Side-chain variants of a minibinder against an SRPBCC family protein

The starting design was a 63-residue minibinder that rested two helices and an N-terminal loop against an SRPBCC family protein from Actinomycetes. All structures and binding effects described here were computed rather than measured.

Target sequence: MTWSRRHSQLTTATAAQLWERWTDLDSWPIDDPDVEWAQVGRAVAPGAIGTVKNHGTPAQKIEFTRVERERAMDFVIRLPLATLTITHDLEPAAGGIRVTHGVVLDGPLHQLYARVVGVKLARGLPVVVRNVTAGALQGGKA

Starting binder sequence: GVKLDIPPKYSAKQLYDYLKQYKKAAKMLLPFGSPEIQKEVKKLDKEIEEKAKKREKEEKKKQ

The predicted pose of the binder on its target:
Amino acid sequence: MTWSRRHSQLTTATAAQLWERWTDLDSWPIDDPDVEWAQVGRAVAPGAIGTVKNHGTPAQKIEFTRVERERAMDFVIRLPLATLTITHDLEPAAGGIRVTHGVVLDGPLHQLYARVVGVKLARGLPVVVRNVTAGALQGGKA
Amino acid sequence: GVKLDIPPKYSAKQLYDYLKQYKKAAKMLLPFGSPEIQKEVKKLDKEIEEKAKKREKEEKKKQ
Repeated sequence: MTWSRRHSQLTTATAAQLWERWTDLDSWPIDDPDVEWAQVGRAVAPGAIGTVKNHGTPAQKIEFTRVERERAMDFVIRLPLATLTITHDLEPAAGGIRVTHGVVLDGPLHQLYARVVGVKLARGLPVVVRNVTAGALQGGKA
Repeated sequence: GVKLDIPPKYSAKQLYDYLKQYKKAAKMLLPFGSPEIQKEVKKLDKEIEEKAKKREKEEKKKQ
């Protein structure tokens, strides 16, 4: 019972640069126009709990689930009758690294959430991926 | 349209609990939805409620 969308981009940024960008939550408002602020109580790791405040909506609790250094990072937002997962993946490719961000909705109401929220999140993926890769190349705060 | 995946074995109590969760989802989503989506959300609310009432009547006949 799943709806998903993904966006990929090839980059010359290193896995370490991308990892540092993804796991620095202070950079999320820079890279994602929908994010007002984000924070996590501990280092990003499986089971770590954080909070994301998007513009115009109440803050949402997030939980990091799949965290594989310099390769993959997911977090979930638990919703009534659904789970929203934001995925981040790196893989080697000709000319560099392929960065993929994804939106996954699973559960009994996944179709409703997809129509109201998911499509809009998916439309934003190219901008976020572009900003993350640009920020990773510039070194950001790292 | 949107179709709900409601387990066929749900009791009346479980269907009313499902409806409660659905109402929370609807409240969160309605401000962001088009008029078409808002109408569909209200239709689904009634559909779940009707299923719960029907199941409740069936359970009372077995008591």

Along binder helix 1, Tyr18, Gln21, Lys24, Ala25 and Met28 covered target loop residues Pro80 and Leu81. Binder Tyr22 met target Leu109, and binder Phe32 reached target Thr57. Binder Leu29, together with Ile37, Glu40 and Val41 of helix 2, faced the target helix bearing Leu112, Tyr113, Arg115 and Val116. The binder's N-terminal loop added contacts through Val2 and Asp5. Each variant was made from and compared with the template, meaning the best design so far, initially the starting design. All mutations were in the binder.

The p.Glu36Leu mutation replaced a helix 2 glutamate that only grazed target Arg115. It was predicted to weaken binding. No reliable pose emerged, but removing a negative charge near the arginine may have cost some electrostatic attraction.

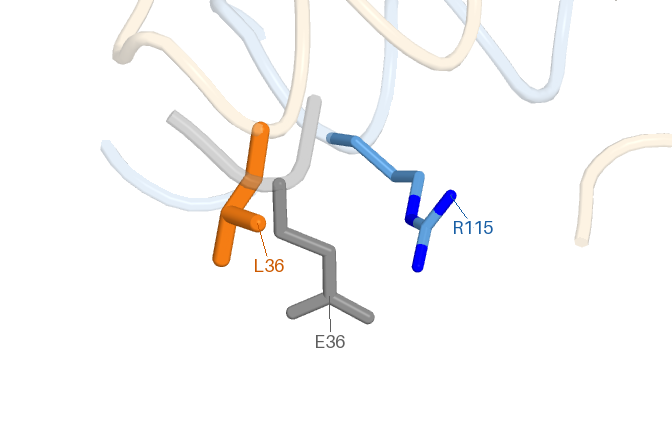
Binder p.Glu36Leu beside target Arg115, with the old side chain gray, the new one orange and the target blue. Throughout, dashed lines are the polar contacts of just the one model drawn; the description keeps to bonds found in a majority of the models.

In helix 1, p.Phe32Tyr added a hydroxyl to the ring lying against target Thr57. Predicted affinity was essentially unchanged, and the template was kept. The tyrosine retained that contact and hydrogen-bonded to the backbone of target Gly56, while binder Val2 gained contact with target Gln111. The new bond perhaps only repaid the cost of stripping water from the hydroxyl.

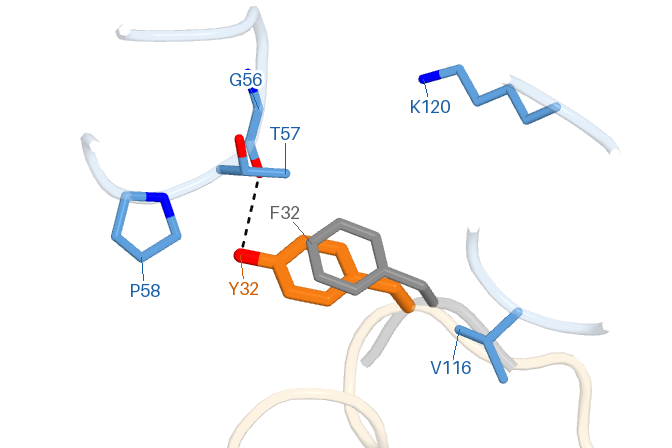
Binder p.Phe32Tyr with target Gly56, Thr57 and Val116.

The p.Phe32Gln variant exchanged the same ring on target Thr57 for a flexible amide. Its predicted affinity was lower. The complex could not be modelled with confidence, though the result suggested that the ring's broad, nonpolar surface mattered.

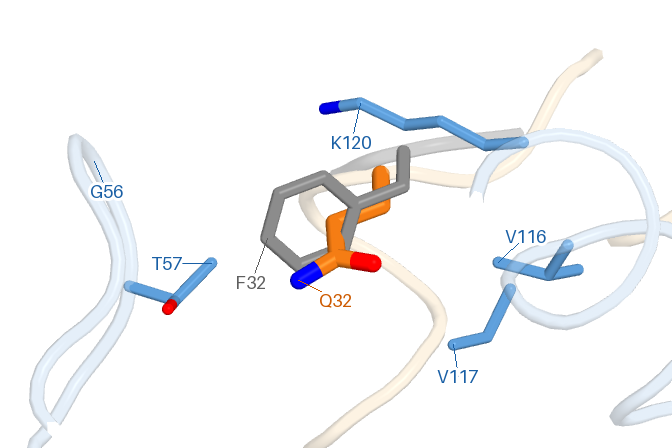
Binder p.Phe32Gln with target Gly56, Thr57, Val116 and Val117.

With p.Phe32Trp, the side chain next to target Thr57 became a larger aromatic. Predicted binding stayed about the same, so phenylalanine was retained. The indole touched both Thr57 and Val116 of the target, but the extra reach apparently added little.

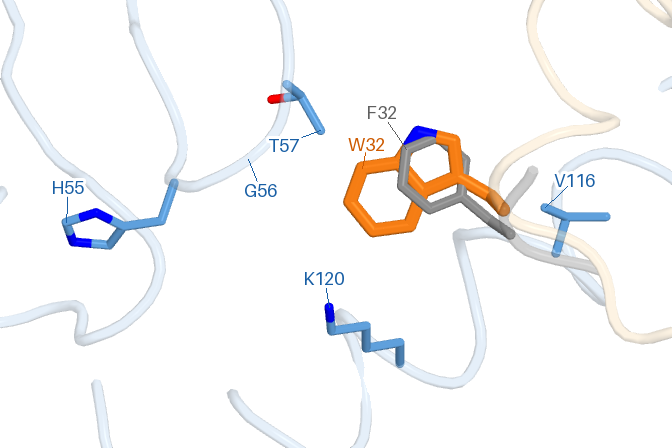
Binder p.Phe32Trp with target His55, Gly56, Thr57 and Val116.

The p.Ser11Thr mutation added a methyl group to a loop residue with no persistent target contact. It had no appreciable effect on predicted affinity. The threonine also stayed clear of the target, which probably explained the indifference, and it was not carried forward.

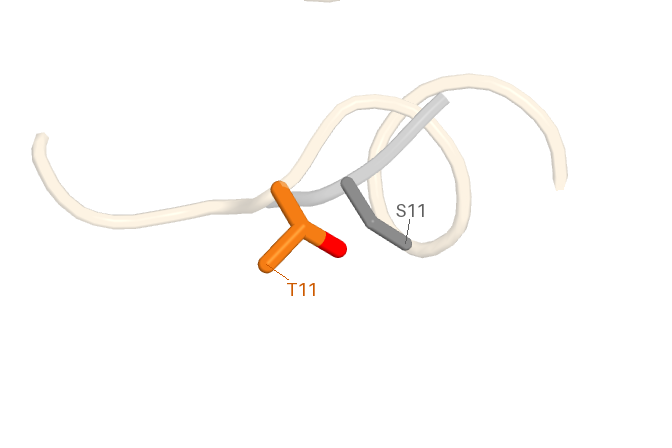
Binder p.Ser11Thr, with no target residue near enough to draw.

In p.Tyr18Phe, a helix 1 ring that leaned on target Leu81 and Pro108 had its hydroxyl removed. This was predicted to strengthen binding greatly, and the variant became the template. Phenylalanine kept both partners, and binder Leu4 now settled against target Leu109. This nonpolar patch probably suited a plain ring because burying a hydroxyl without a hydrogen-bond partner is costly.

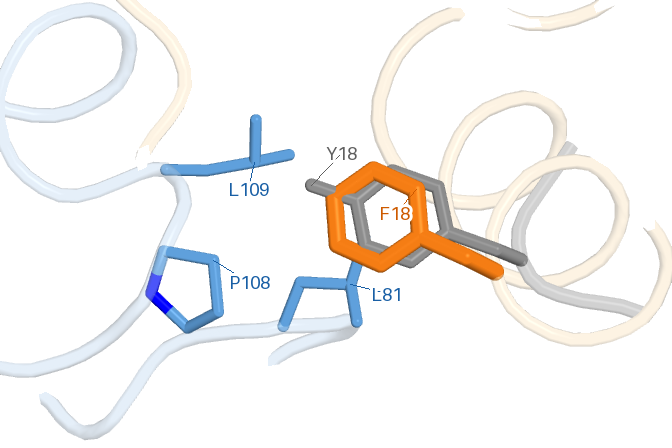
Binder p.Tyr18Phe with target Leu81, Pro108 and Leu109.

The p.Glu40Phe mutation put an aromatic ring in place of the helix 2 carboxylate that formed a salt bridge with target Arg115. Predicted affinity was far lower. The ring contacted target Leu112 instead, and binder Leu4 lost its hold on target Leu109. Added hydrophobic contact seemingly could not replace the charge pair.

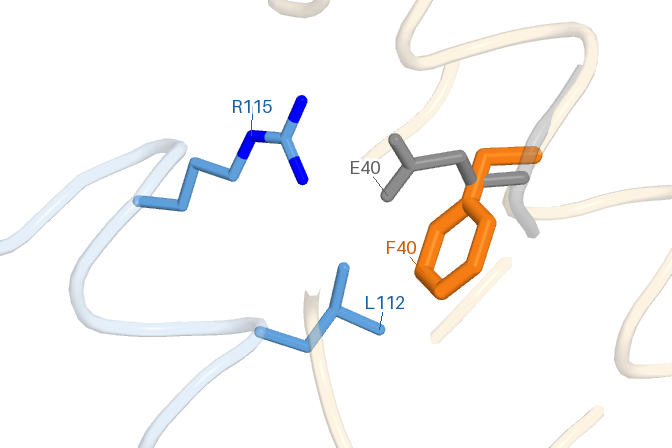
Binder p.Glu40Phe with target Leu112 and Arg115.

At binder Ala25, which sat against target Pro80 from helix 1, p.Ala25Ile introduced a β-branched side chain. It was predicted to weaken binding sharply. The binder's placement became uncertain, plausibly because the helix approached the target too closely here to admit more bulk.

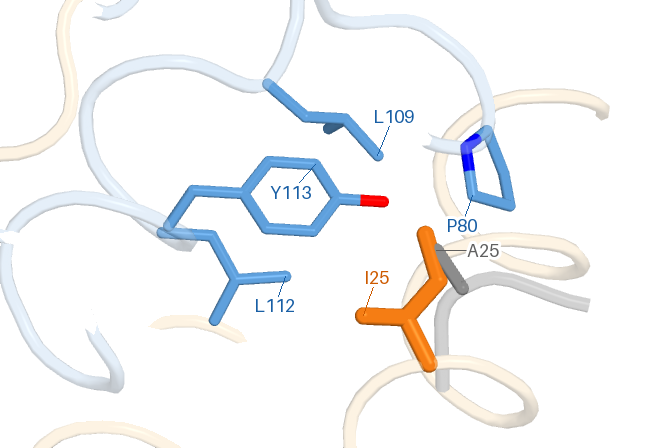
Binder p.Ala25Ile with target Pro80, Leu109, Leu112 and Tyr113.

The p.Ala25Phe variant placed a flat ring at that same contact with target Pro80. Predicted affinity was again much lower, with no dependable pose. Since branched and aromatic replacements fared alike, size was the likely limitation.

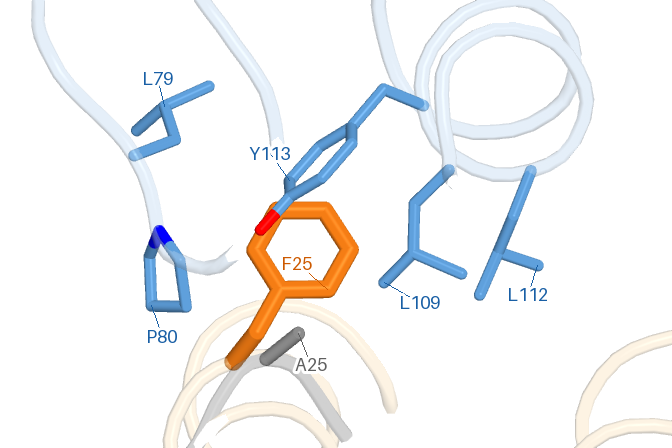
Binder p.Ala25Phe laid onto the template's pose, with target Leu79, Pro80 and Tyr113.

In the N-terminal loop, p.Leu4Tyr changed the leucine touching target Leu109. A large loss of affinity was predicted. The tyrosine merely brushed target Pro108 and Leu109, suggesting that its long, rigid ring could not settle where leucine had.

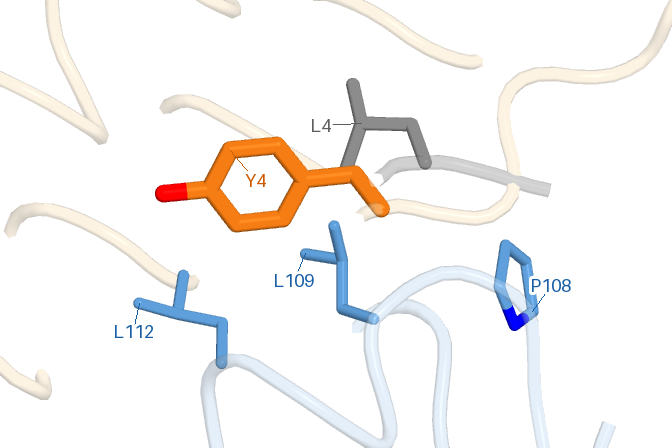
Binder p.Leu4Tyr with target Pro108, Leu109 and Leu112.

The p.Phe32Asn mutation substituted a short amide for the ring on target Thr57. It was predicted to weaken binding severely. No trustworthy pose was obtained, but the pattern of tolerated aromatics and disfavored amides pointed to a need for a ring.

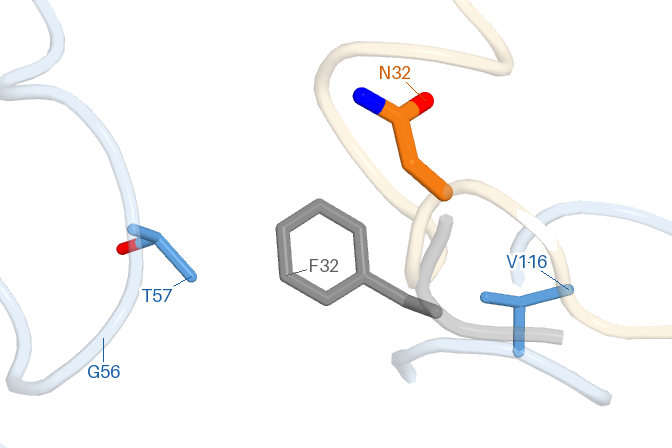
Binder p.Phe32Asn laid onto the template's pose, with target Gly56, Thr57 and Val116.

Between the binder helices, p.Gly33Ser gave a side chain to a glycine in marginal contact with target Val116. Predicted affinity was far lower, and the bound arrangement was unresolved. The turn may require backbone angles that glycine adopts most easily, or may lack room for serine.

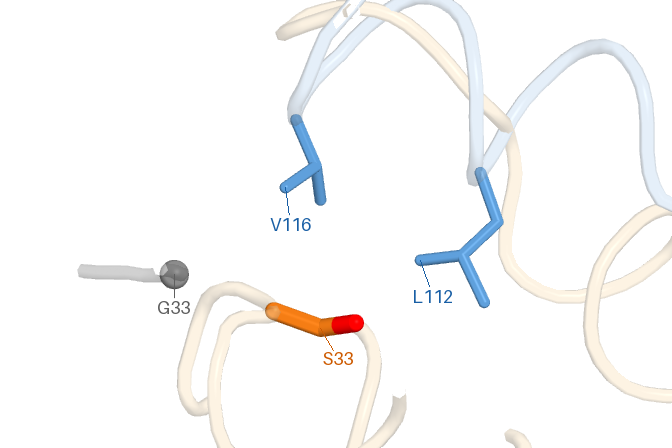
Binder p.Gly33Ser laid onto the template's pose, with target Leu112 and Val116.

The p.Gln21Leu variant made a helix 1 residue that lay against target Leu81 nonpolar. Binding was predicted to be much weaker. Without a credible pose, contacts could not explain why leucine did poorly beside a hydrophobic neighbor.

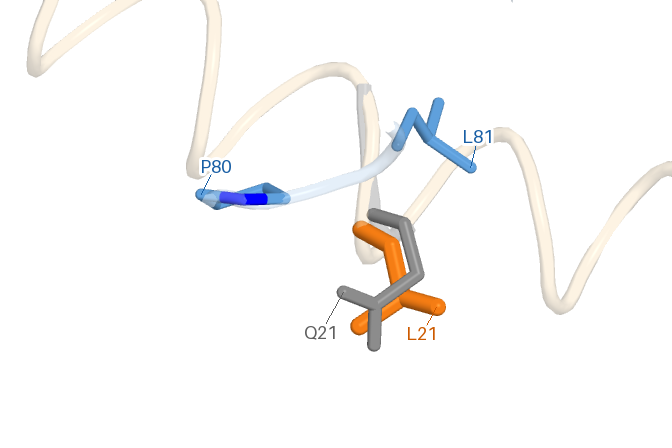
Binder p.Gln21Leu laid onto the template's pose, with target Pro80 and Leu81.

With p.Phe18Met, a flexible thioether replaced the ring contacting target Leu81 and Pro108. This was predicted to weaken binding greatly, and the binder could not be placed reliably. Taken with the tyrosine comparison, the result implied that the site preferred a side chain both aromatic and nonpolar.

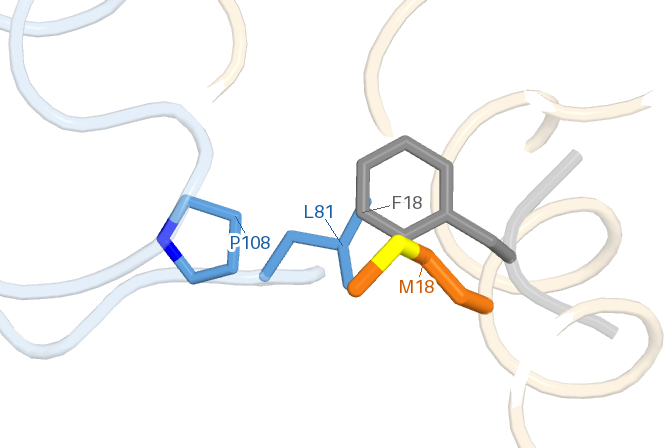
Binder p.Phe18Met with target Leu81 and Pro108.

The p.Val2Ile mutation lengthened by one carbon a loop residue resting on target Leu112 and Arg115. Predicted affinity was much higher, and this variant became the template. Isoleucine kept those partners and reached target Gln111, while binder Asp5 gained contact with target Pro108. Binder Met28 and Val41 eased away from target Pro80 and Leu112, respectively. Better seating of the N-terminal loop probably outweighed those losses.

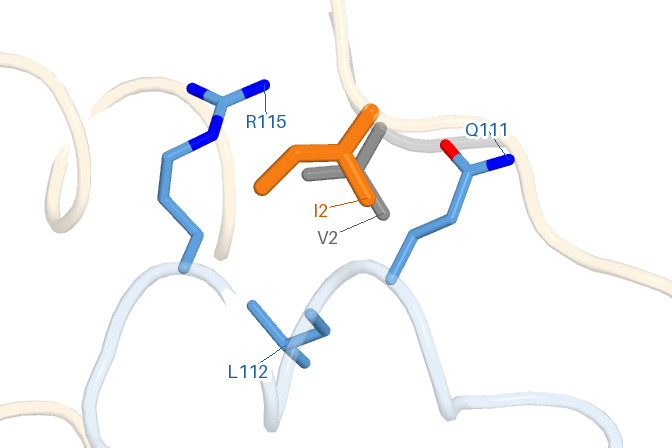
Binder p.Val2Ile with target Gln111, Leu112 and Arg115.

In helix 2, p.Ile37Tyr replaced an isoleucine that lay along target Arg115 in the template. The variant had far lower predicted affinity. Tyrosine met target Val116 instead, and binder Met28 returned to target Pro80. The compact aliphatic group probably fitted beside the arginine in a way the ring could not.

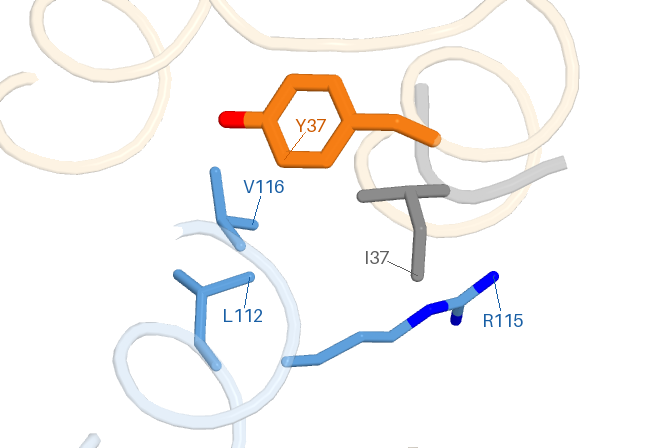
Binder p.Ile37Tyr with target Leu112, Arg115 and Val116.

The p.Leu4Phe variant brought a ring without a hydroxyl to the contact with target Leu109. It was predicted to weaken binding markedly. That contact survived and binder Met28 regained target Pro80, but binder Ile2 lost target Gln111. With both aromatics disfavored, ring shape seemed a likelier cause than polarity, perhaps through displacement of the loop.

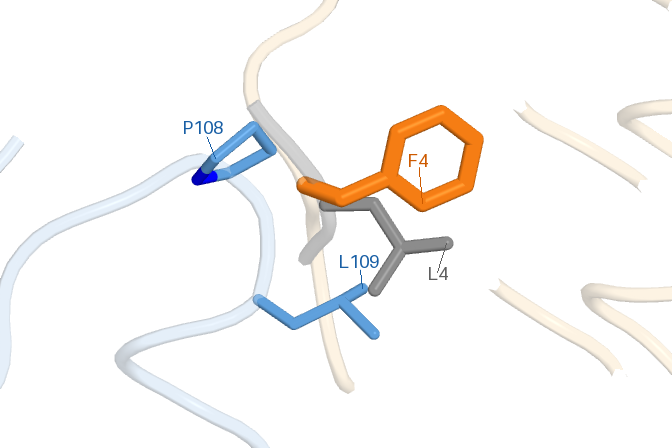
Binder p.Leu4Phe with target Pro108 and Leu109.

The p.Val41Ile mutation extended a helix 2 valine that by now only skimmed target Leu112. It was predicted to strengthen binding and was carried forward. Isoleucine restored close contact with that leucine, presumably because its extra carbon filled a small gap.

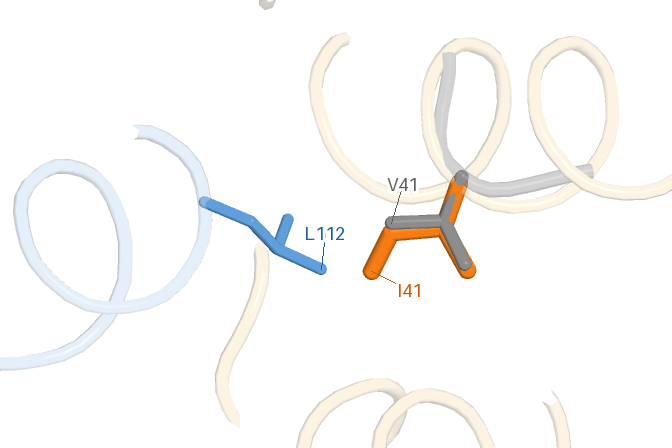
Binder p.Val41Ile with target Leu112.

The best design overall was p.Val2Ile + p.Tyr18Phe + p.Val41Ile, which had a confidently modelled interface and far higher predicted affinity than the starting design.

Final binder sequence: GIKLDIPPKYSAKQLYDFLKQYKKAAKMLLPFGSPEIQKEIKKLDKEIEEKAKKREKEEKKKQ

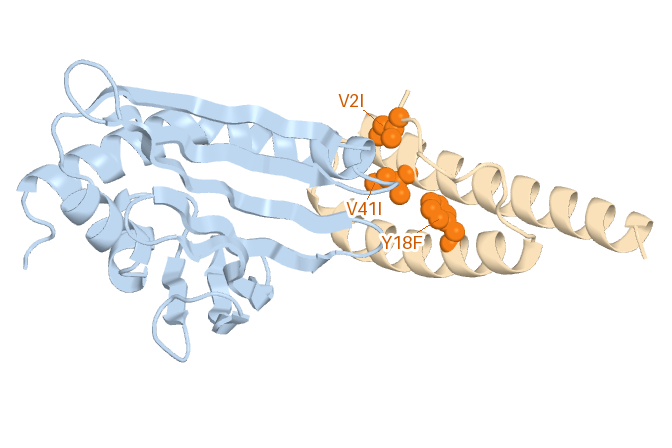
The whole final complex, with the target pale blue, the binder pale orange and binder Ile2, Phe18 and Ile41 as orange spheres.

Overall, the predictions favored closely fitted nonpolar side chains over the target's Pro80–Leu81 loop and Pro108–Val116 stretch. In the binder, this meant phenylalanine at 18 against target Leu81 and Pro108, isoleucines at 2 and 41 against target Leu112, and leucine at 4 against target Leu109. Target Arg115 was best served by binder Ile37 and Glu40, with binder Glu36 nearby, while target Thr57 accepted phenylalanine, tyrosine or tryptophan at binder position 32. Binder Tyr22, Lys24, Met28 and Leu29 also lined the final interface, and the backbones of binder Lys3 and Asp5 hydrogen-bonded to target Gln111 and Pro108, respectively, although none of these positions was varied.

The predictions argued against enlarging binder Ala25 or Gly33, and against rings at binder positions 4 or 37, amides at 32, leucine at 21, tyrosine or methionine at 18, and hydrophobic replacements for the glutamates near target Arg115. They favored small refinements of existing hydrophobic contacts over large additions of bulk.